Student: Which surface of the target does this binder cover?

Tutor: It lies across several strands and their neighbouring loops on a cupin type-2 domain-containing protein from Alphaproteobacteria. That surface mixes hydrophobic side chains with histidines and charged residues.

Student: Here is the target sequence: MALHHCQSGEVTHLDTIGDAATVTRALARTSSFEAIHLVVRAGHSIPAHHVSGSMTLYCISGHARLEGDVASELRAGDWLFLEPGTPHAVEAMADTSLLLTIMFDDGDERQT

And here is the starting design, a 74-residue minibinder: NNYTEARRQQIGYIANILLTAYEDVAEAIEARLAESGLGEGEKRAIFEREMQEHLDELEEQFPEAYPEFRRQLQ

In silico complex, binder last:
Amino acid sequence: MALHHCQSGEVTHLDTIGDAATVTRALARTSSFEAIHLVVRAGHSIPAHHVSGSMTLYCISGHARLEGDVASELRAGDWLFLEPGTPHAVEAMADTSLLLTIMFDDGDERQT
Amino acid sequence: NNYTEARRQQIGYIANILLTAYEDVAEAIEARLAESGLGEGEKRAIFEREMQEHLDELEEQFPEAYPEFRRQLQ
Repeated sequence: MALHHCQSGEVTHLDTIGDAATVTRALARTSSFEAIHLVVRAGHSIPAHHVSGSMTLYCISGHARLEGDVASELRAGDWLFLEPGTPHAVEAMADTSLLLTIMFDDGDERQT
Repeated sequence: NNYTEARRQQIGYIANILLTAYEDVAEAIEARLAESGLGEGEKRAIFEREMQEHLDELEEQFPEAYPEFRRQLQ
């Protein structure tokens, strides 16, 4: 049984940057979403990409800059979401800890 | 097939995340070992062991993205 992923109802604490052991890890993957505790050191970046589902980013600590069609910055406590297919790159301006949630989108389920 | 396309894009994105995480961990371990006072052979052995432990954890946590991430490391 994989105990690294959270079980339904299990409380998990997401550390701020300051612990040398804090690294990117999977929190949960279900049929509906995947959640990742994303840790990026200052000066590193996640290259520009887009995904077909909606996603959210919450900055737990640090300072991240989104690049691409969106010129936004996230500091501790800041949150945003991106519509499906929105191009973005993430650059860490300081050592940064984020909660990333990727929603699976079965968009053809909503017929008009 | 939208599900398959969505999964491919997600896998690519997560693989990029794993590459960045790998580089961050490697740099952190190297920095710690540089301050350790250990001999060069011992530092290399510790680095290799700890990086392999990290890779094993990534494979367990991200089984769909891990093969793509490893392909890019080659």

How are changes judged?

Tutor: The structures, and whether binding rises, falls or holds, are computed rather than measured. Each round is compared with the parent sequence, the best design so far.

Student: What does N16G do, in the binder's first helix?

Tutor: Computed binding stays about level, so the parent sequence stands. Asparagine only grazes target P47 and H49, and glycine still grazes P47. Binder Q9 loses its backbone hydrogen bond to target H49, apparently at little cost.

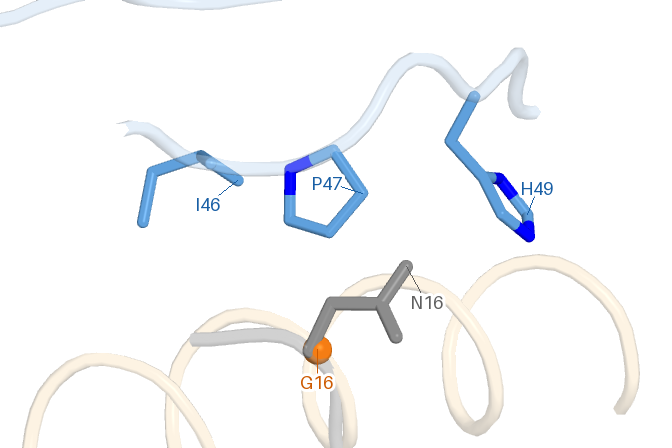
N16G beside target I46, P47 and H49, with the old side chain gray, the new one orange and target residues blue. These views use one predicted model apiece and draw its polar contacts as dashes; the discussion ignores those that don't recur across predictions.

Student: And E23V, further along that helix?

Tutor: It is predicted to be tolerated, but is not kept. Glutamate and valine both merely brush target H44, so the charge probably contributes little there.

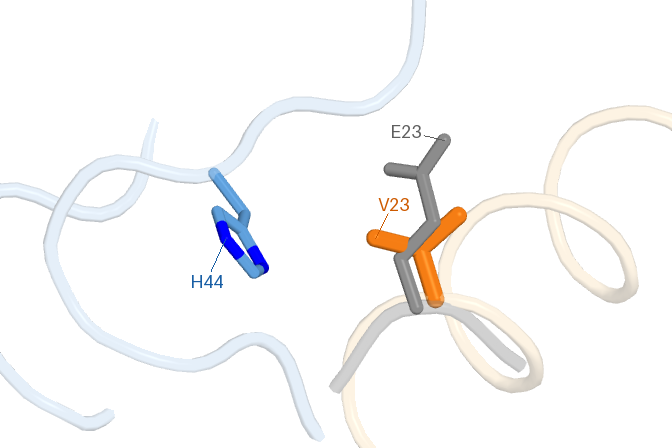
E23V beside target H44.

Student: What about I14V, in the same helix?

Tutor: Predicted affinity hardly moves, and isoleucine stays. It rests against target I36 and I102, while valine, one carbon smaller, reaches only I36. A slightly smaller hydrophobic side chain seems sufficient.

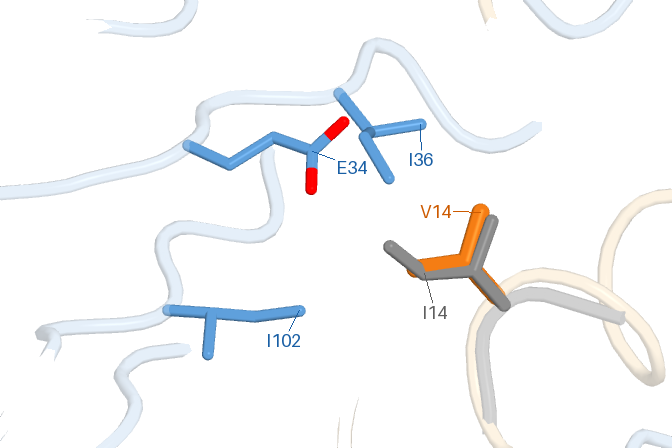
I14V with target E34, I36 and I102.

Student: How does F62Y fare, in the loop after the second helix?

Tutor: Computed binding goes down, so the change is dropped. Phenylalanine nestles against target R25, A26 and I36. The tyrosine variant cannot be placed reliably, so contacts cannot explain the loss, though the added hydroxyl may fit poorly.

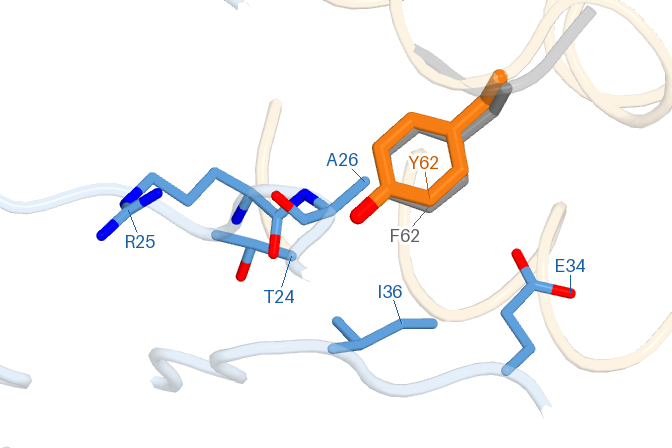
F62Y with target R25, A26, E34 and I36.

Student: And Q61S, at the end of the second helix?

Tutor: There is no clear predicted gain or loss, and glutamine stays. Serine gives up packing against target R25 but preserves the hydrogen bonds to target H5 and A26. Binder F62 also picks up target T24, which may compensate.

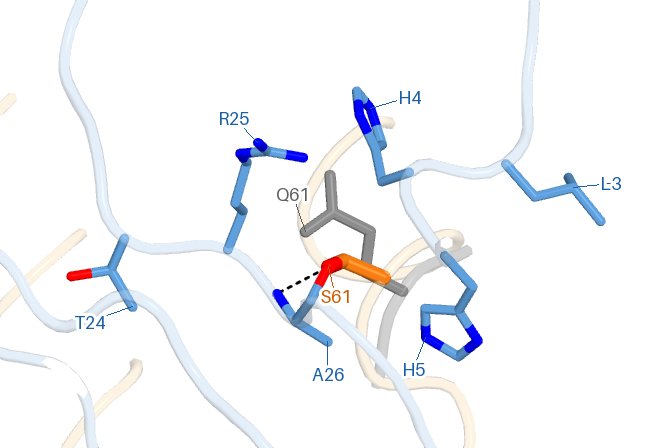
Q61S with target H5, T24, R25 and A26.

Student: Back in the first helix, what comes of D24N?

Tutor: Predicted affinity is about the same, leaving the parent sequence in place. Like aspartate, asparagine lies against target R41 and H44, hydrogen bonding to the R41 backbone and to H44. The negative charge therefore looks dispensable.

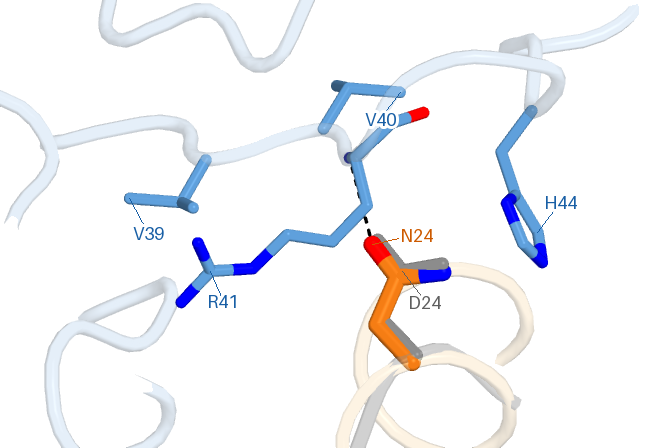
D24N with target V39, V40, R41 and H44.

Student: What about Q10R, earlier in that helix?

Tutor: Predicted affinity rises, and Q10R enters the parent sequence. Arginine keeps glutamine's packing against target I102 and F104 and adds a salt bridge to target E34. Its long chain and charged tip plausibly suit a hydrophobic patch bordered by an acid, despite the positive target R29 nearby. Binder Q9 also gains a hydrogen bond to target H50.

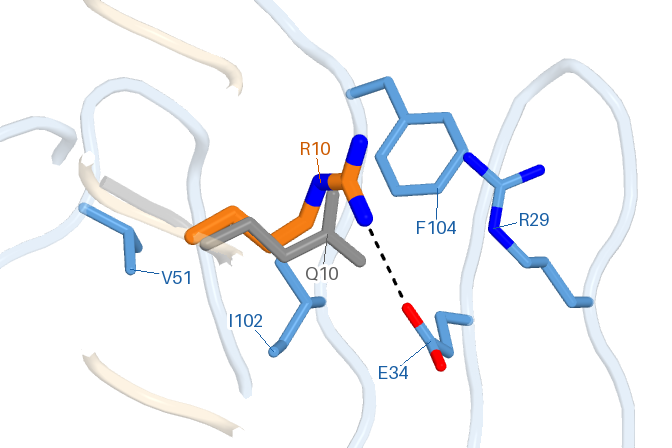
Q10R with target R29, E34, I102 and F104.

Student: How does F62I do in the loop?

Tutor: It is predicted to be damaging and is discarded. Isoleucine holds on to target A26 but misses R25 and I36, and binder Q61 loses target R25 too. Hydrophobicity alone seems insufficient without the ring's reach and flat shape.

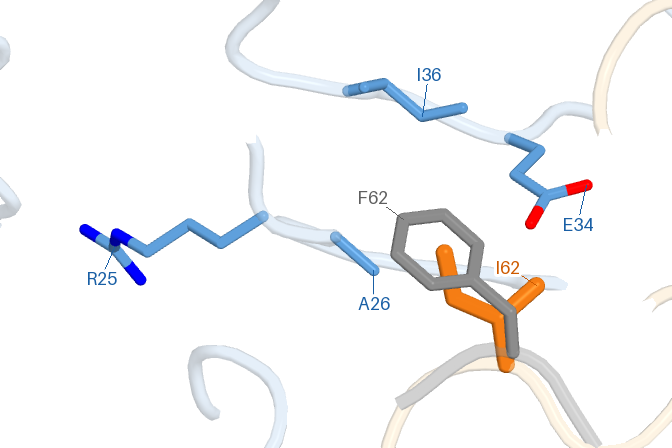
F62I with target R25, A26 and I36.

Student: This round pairs R7Q with D24Q, both in the first helix. What happens?

Tutor: Computed binding goes up, and both are carried forward. Binder R7 has no lasting contact, whereas Q7 packs and hydrogen bonds with target D108 and Q111. Binder Q24, longer than aspartate, trades the hydrogen bond to target H44 for one to the V39 backbone, keeps the bond to R41 and adds packing against V40. Either change, or both, could be responsible.

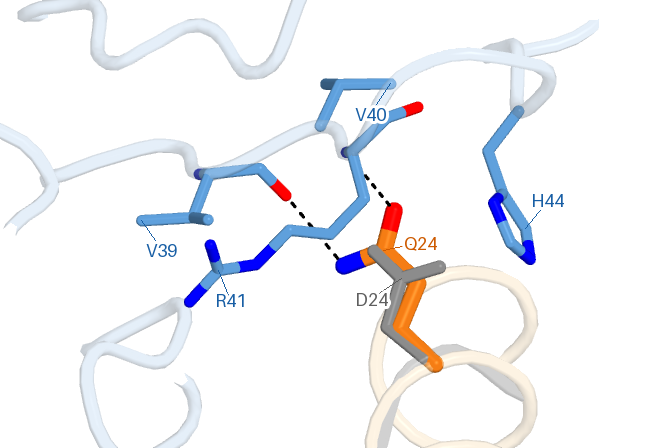
D24Q with target V39, V40, R41 and H44.

Student: What if that new glutamine changes again, with Q7E?

Tutor: Computed binding is essentially unchanged, and Q7 remains. Glutamate forfeits the bonds to target D108 and Q111 and puts a negative charge near D108. That suggests those bonds matter little, although it does not isolate the effect of removing arginine.

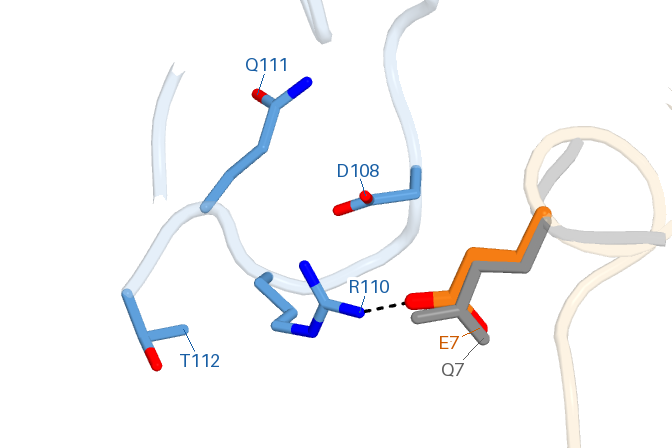
Q7E with target D108, R110 and Q111.

Student: And Q9L, nearby in the helix?

Tutor: The prediction is neutral, so it is not adopted. Glutamine's hydrogen bond to the backbone of target S52 disappears, while leucine leans on target H50 and bonds to H49 through its own backbone. The exchange seems roughly even.

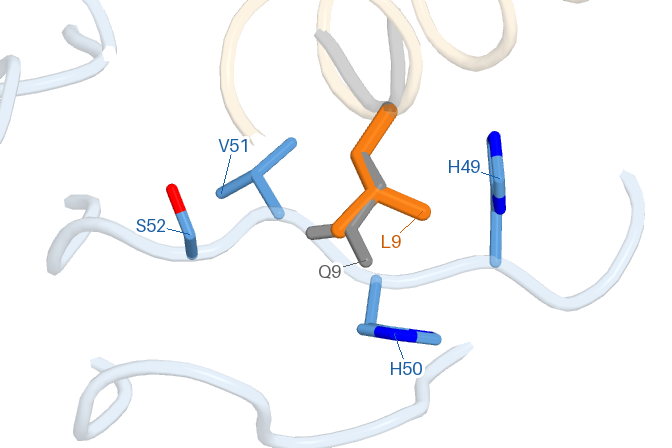
Q9L with target H49, H50 and S52.

Student: What do I14E and E27F do together in the first helix?

Tutor: They bring a large predicted loss, and neither is kept. Binder E14 abandons the packing against target I36 and I102 and sits near the like-charged target E34. Binder F27 loses glutamate's hydrogen bond to target H44 and finds no stable partner. An acid in a hydrophobic site is a plausible cause, but the changes are not separated.

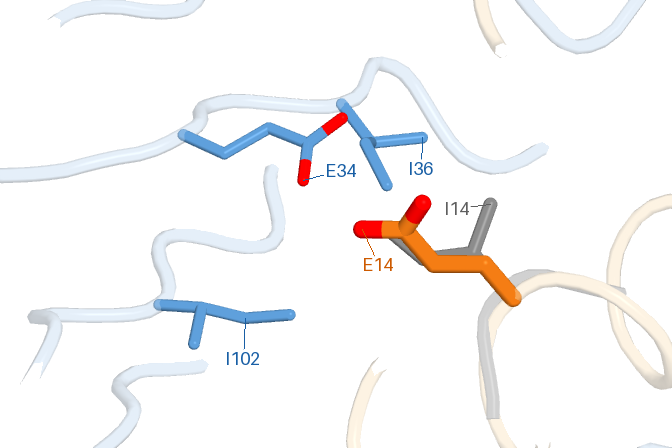
I14E with target E34, I36 and I102.

Student: How about N16S, in the middle of that helix?

Tutor: It is predicted to be advantageous and joins the parent sequence. Serine retains the packing against target P47 that asparagine now makes, and adds a hydrogen bond to target H49. Its short side chain may place the hydroxyl well for that histidine. Binder R10 also gains contact with target D108.

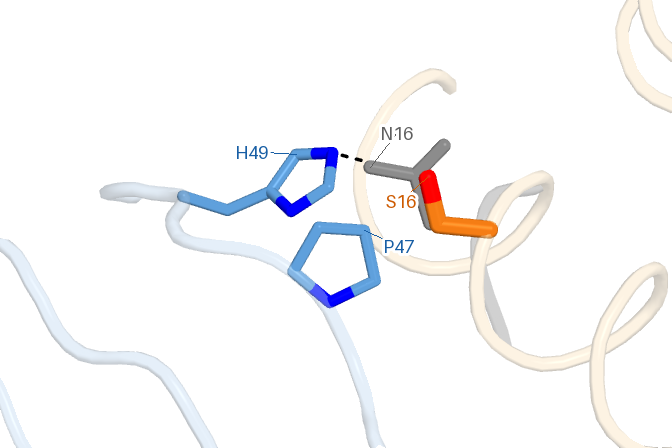
N16S with target P47 and H49.

Student: And E60V, in the second helix?

Tutor: Predicted affinity holds steady, and glutamate stays. It skims target A2 and L3, while valine skims only L3. Binder S16 loses its hydrogen bond to target H49 here, a caution against crediting that bond alone for the previous round.

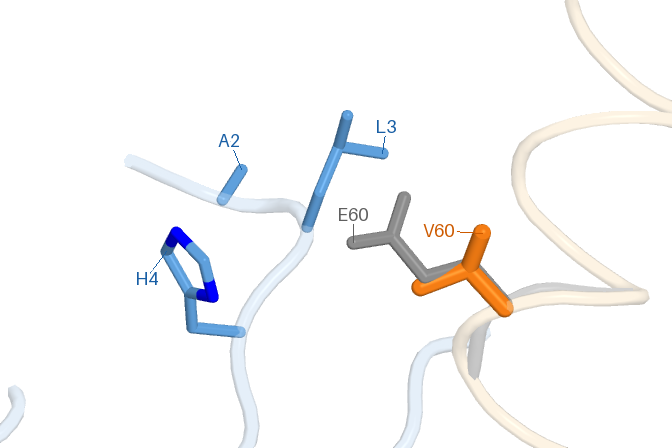
E60V with target A2, L3 and H4.

Student: What follows from S16T in the first helix plus F62Q in the loop?

Tutor: Computed binding goes down sharply, so both are dropped. Threonine preserves serine's contacts with target P47 and H49. Glutamine hydrogen bonds to target E34 but surrenders the ring's packing against R25, A26 and I36. The other changes at binder position 62 make F62Q the likelier cause, though S16T is not tested alone.

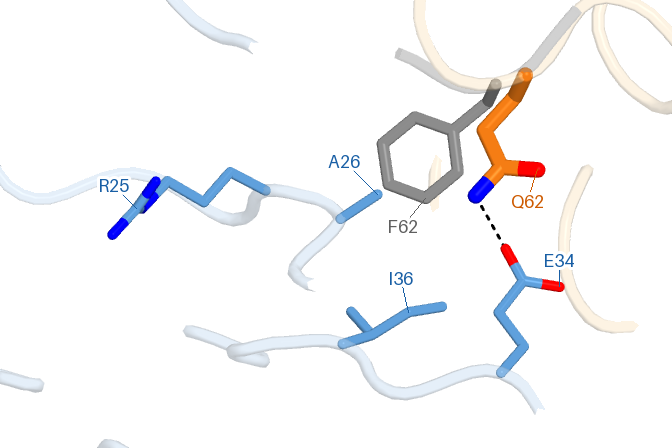
F62Q with target R25, A26, E34 and I36.

Student: What does Q24W do in the first helix?

Tutor: Predicted affinity falls steeply, and glutamine stays. Tryptophan touches the target's I17, V39, V40, R41 and D95, but loses H44 and the hydrogen bonds to the V39 and R41 backbones. Binder Y13 also loses target I102. The bulky ring may both deprive backbone groups of a partner and displace the helix.

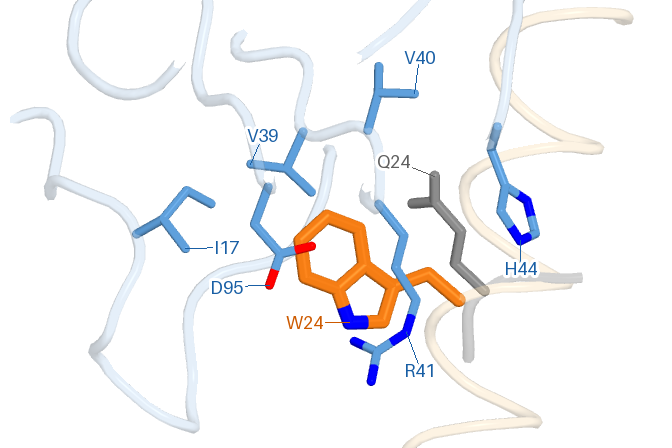
Q24W with target I17, V39, V40, R41, H44 and D95.

Student: And Y3L, in the opening loop, with T20V in the first helix?

Tutor: The pair is predicted to be tolerated, without replacing the parent sequence. Leucine loses tyrosine's faint contact with target R110. Valine, shaped like threonine, still sits against target H44 and I46 but has no hydroxyl for the S45 backbone. Shape may matter more there than the hydrogen bond.

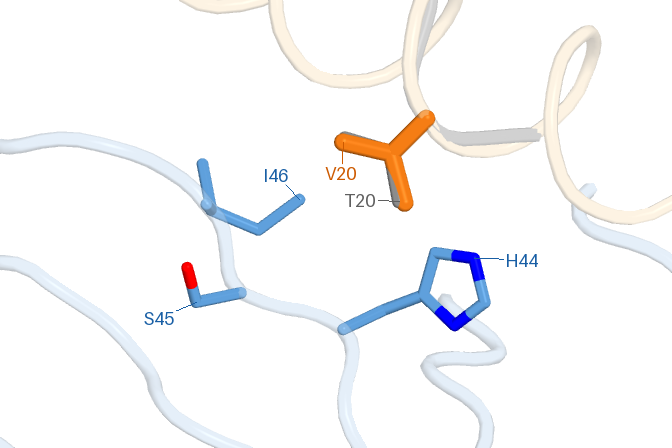
T20V with target H44, S45 and I46.

Student: What about E23A, a helical turn further on?

Tutor: Computed binding barely shifts, so the change is left out. Alanine, like glutamate and valine, makes only glancing contact with target H44, which fits a peripheral position.

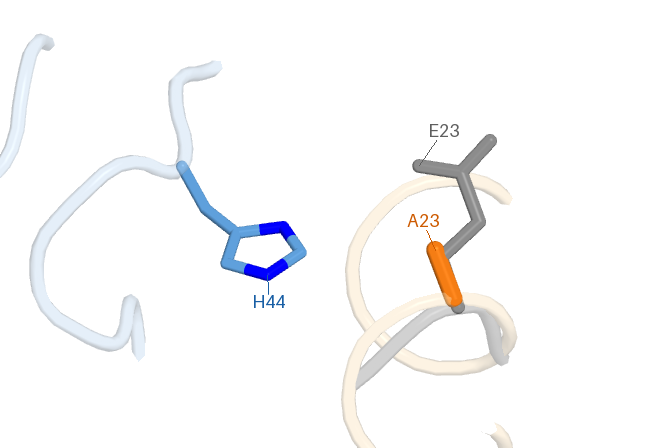
E23A beside target H44.

Student: How do Y13D in the first helix and Q61W in the second fare?

Tutor: Together they are predicted to be severely damaging, and neither is kept. Tyrosine fits among target I46, H49, V51, M55, H88 and I102 and hydrogen bonds to H88, whereas aspartate retains only H49 and V51. Tryptophan lies against target R25 and A26 but loses glutamine's hydrogen bonds to H5 and A26. Replacing a ring with a small acid in a largely hydrophobic pocket probably hurts, but either change could contribute.

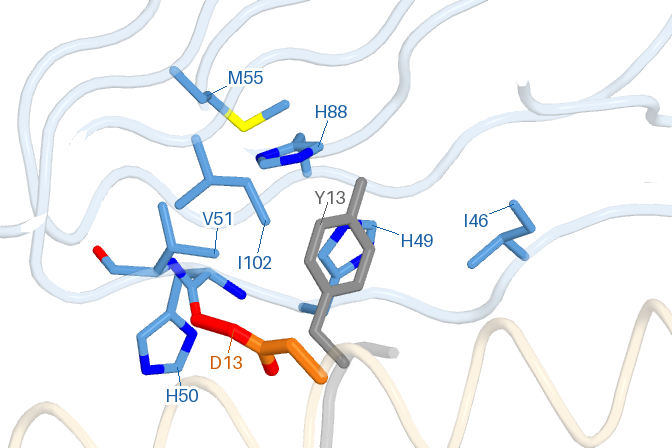
Y13D with target I46, H49, V51, M55, H88 and I102.

Student: Which design is best overall?

Tutor: The one carrying R7Q, Q10R, N16S and D24Q, with a large predicted gain over the start and a confidently modelled interface. Its sequence is: NNYTEAQRQRIGYIASILLTAYEQVAEAIEARLAESGLGEGEKRAIFEREMQEHLDELEEQFPEAYPEFRRQLQ

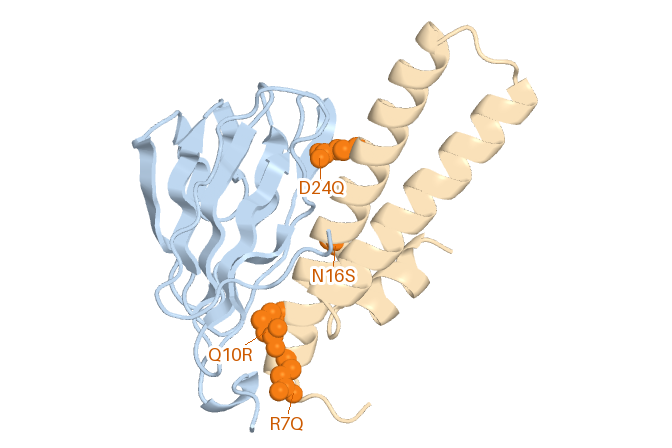
The final complex, with the target pale blue, the binder pale orange and side chains that differ from the start as orange spheres.

Student: So what does this target want from a binder?

Tutor: The predictions favor a helix with a hydrophobic middle: binder Y13 in the pocket by target M55 and H88, isoleucine or valine at 14 against target I36, and the unvaried binder I17 against target L38 and I46. In the loop, they favor phenylalanine at 62 over every alternative tried.

Around that core, they favor arginine at binder position 10 reaching target E34, serine at 16 beside target H49, and glutamine at 24 bonding to the target backbone, although its predicted gain comes jointly with Q7. Binder positions 9, 23 and 60 look permissive. The predictions argue against replacing binder F62 or putting a bulky ring at 24 and, less certainly because those changes come in pairs, against acids at 13 and 14.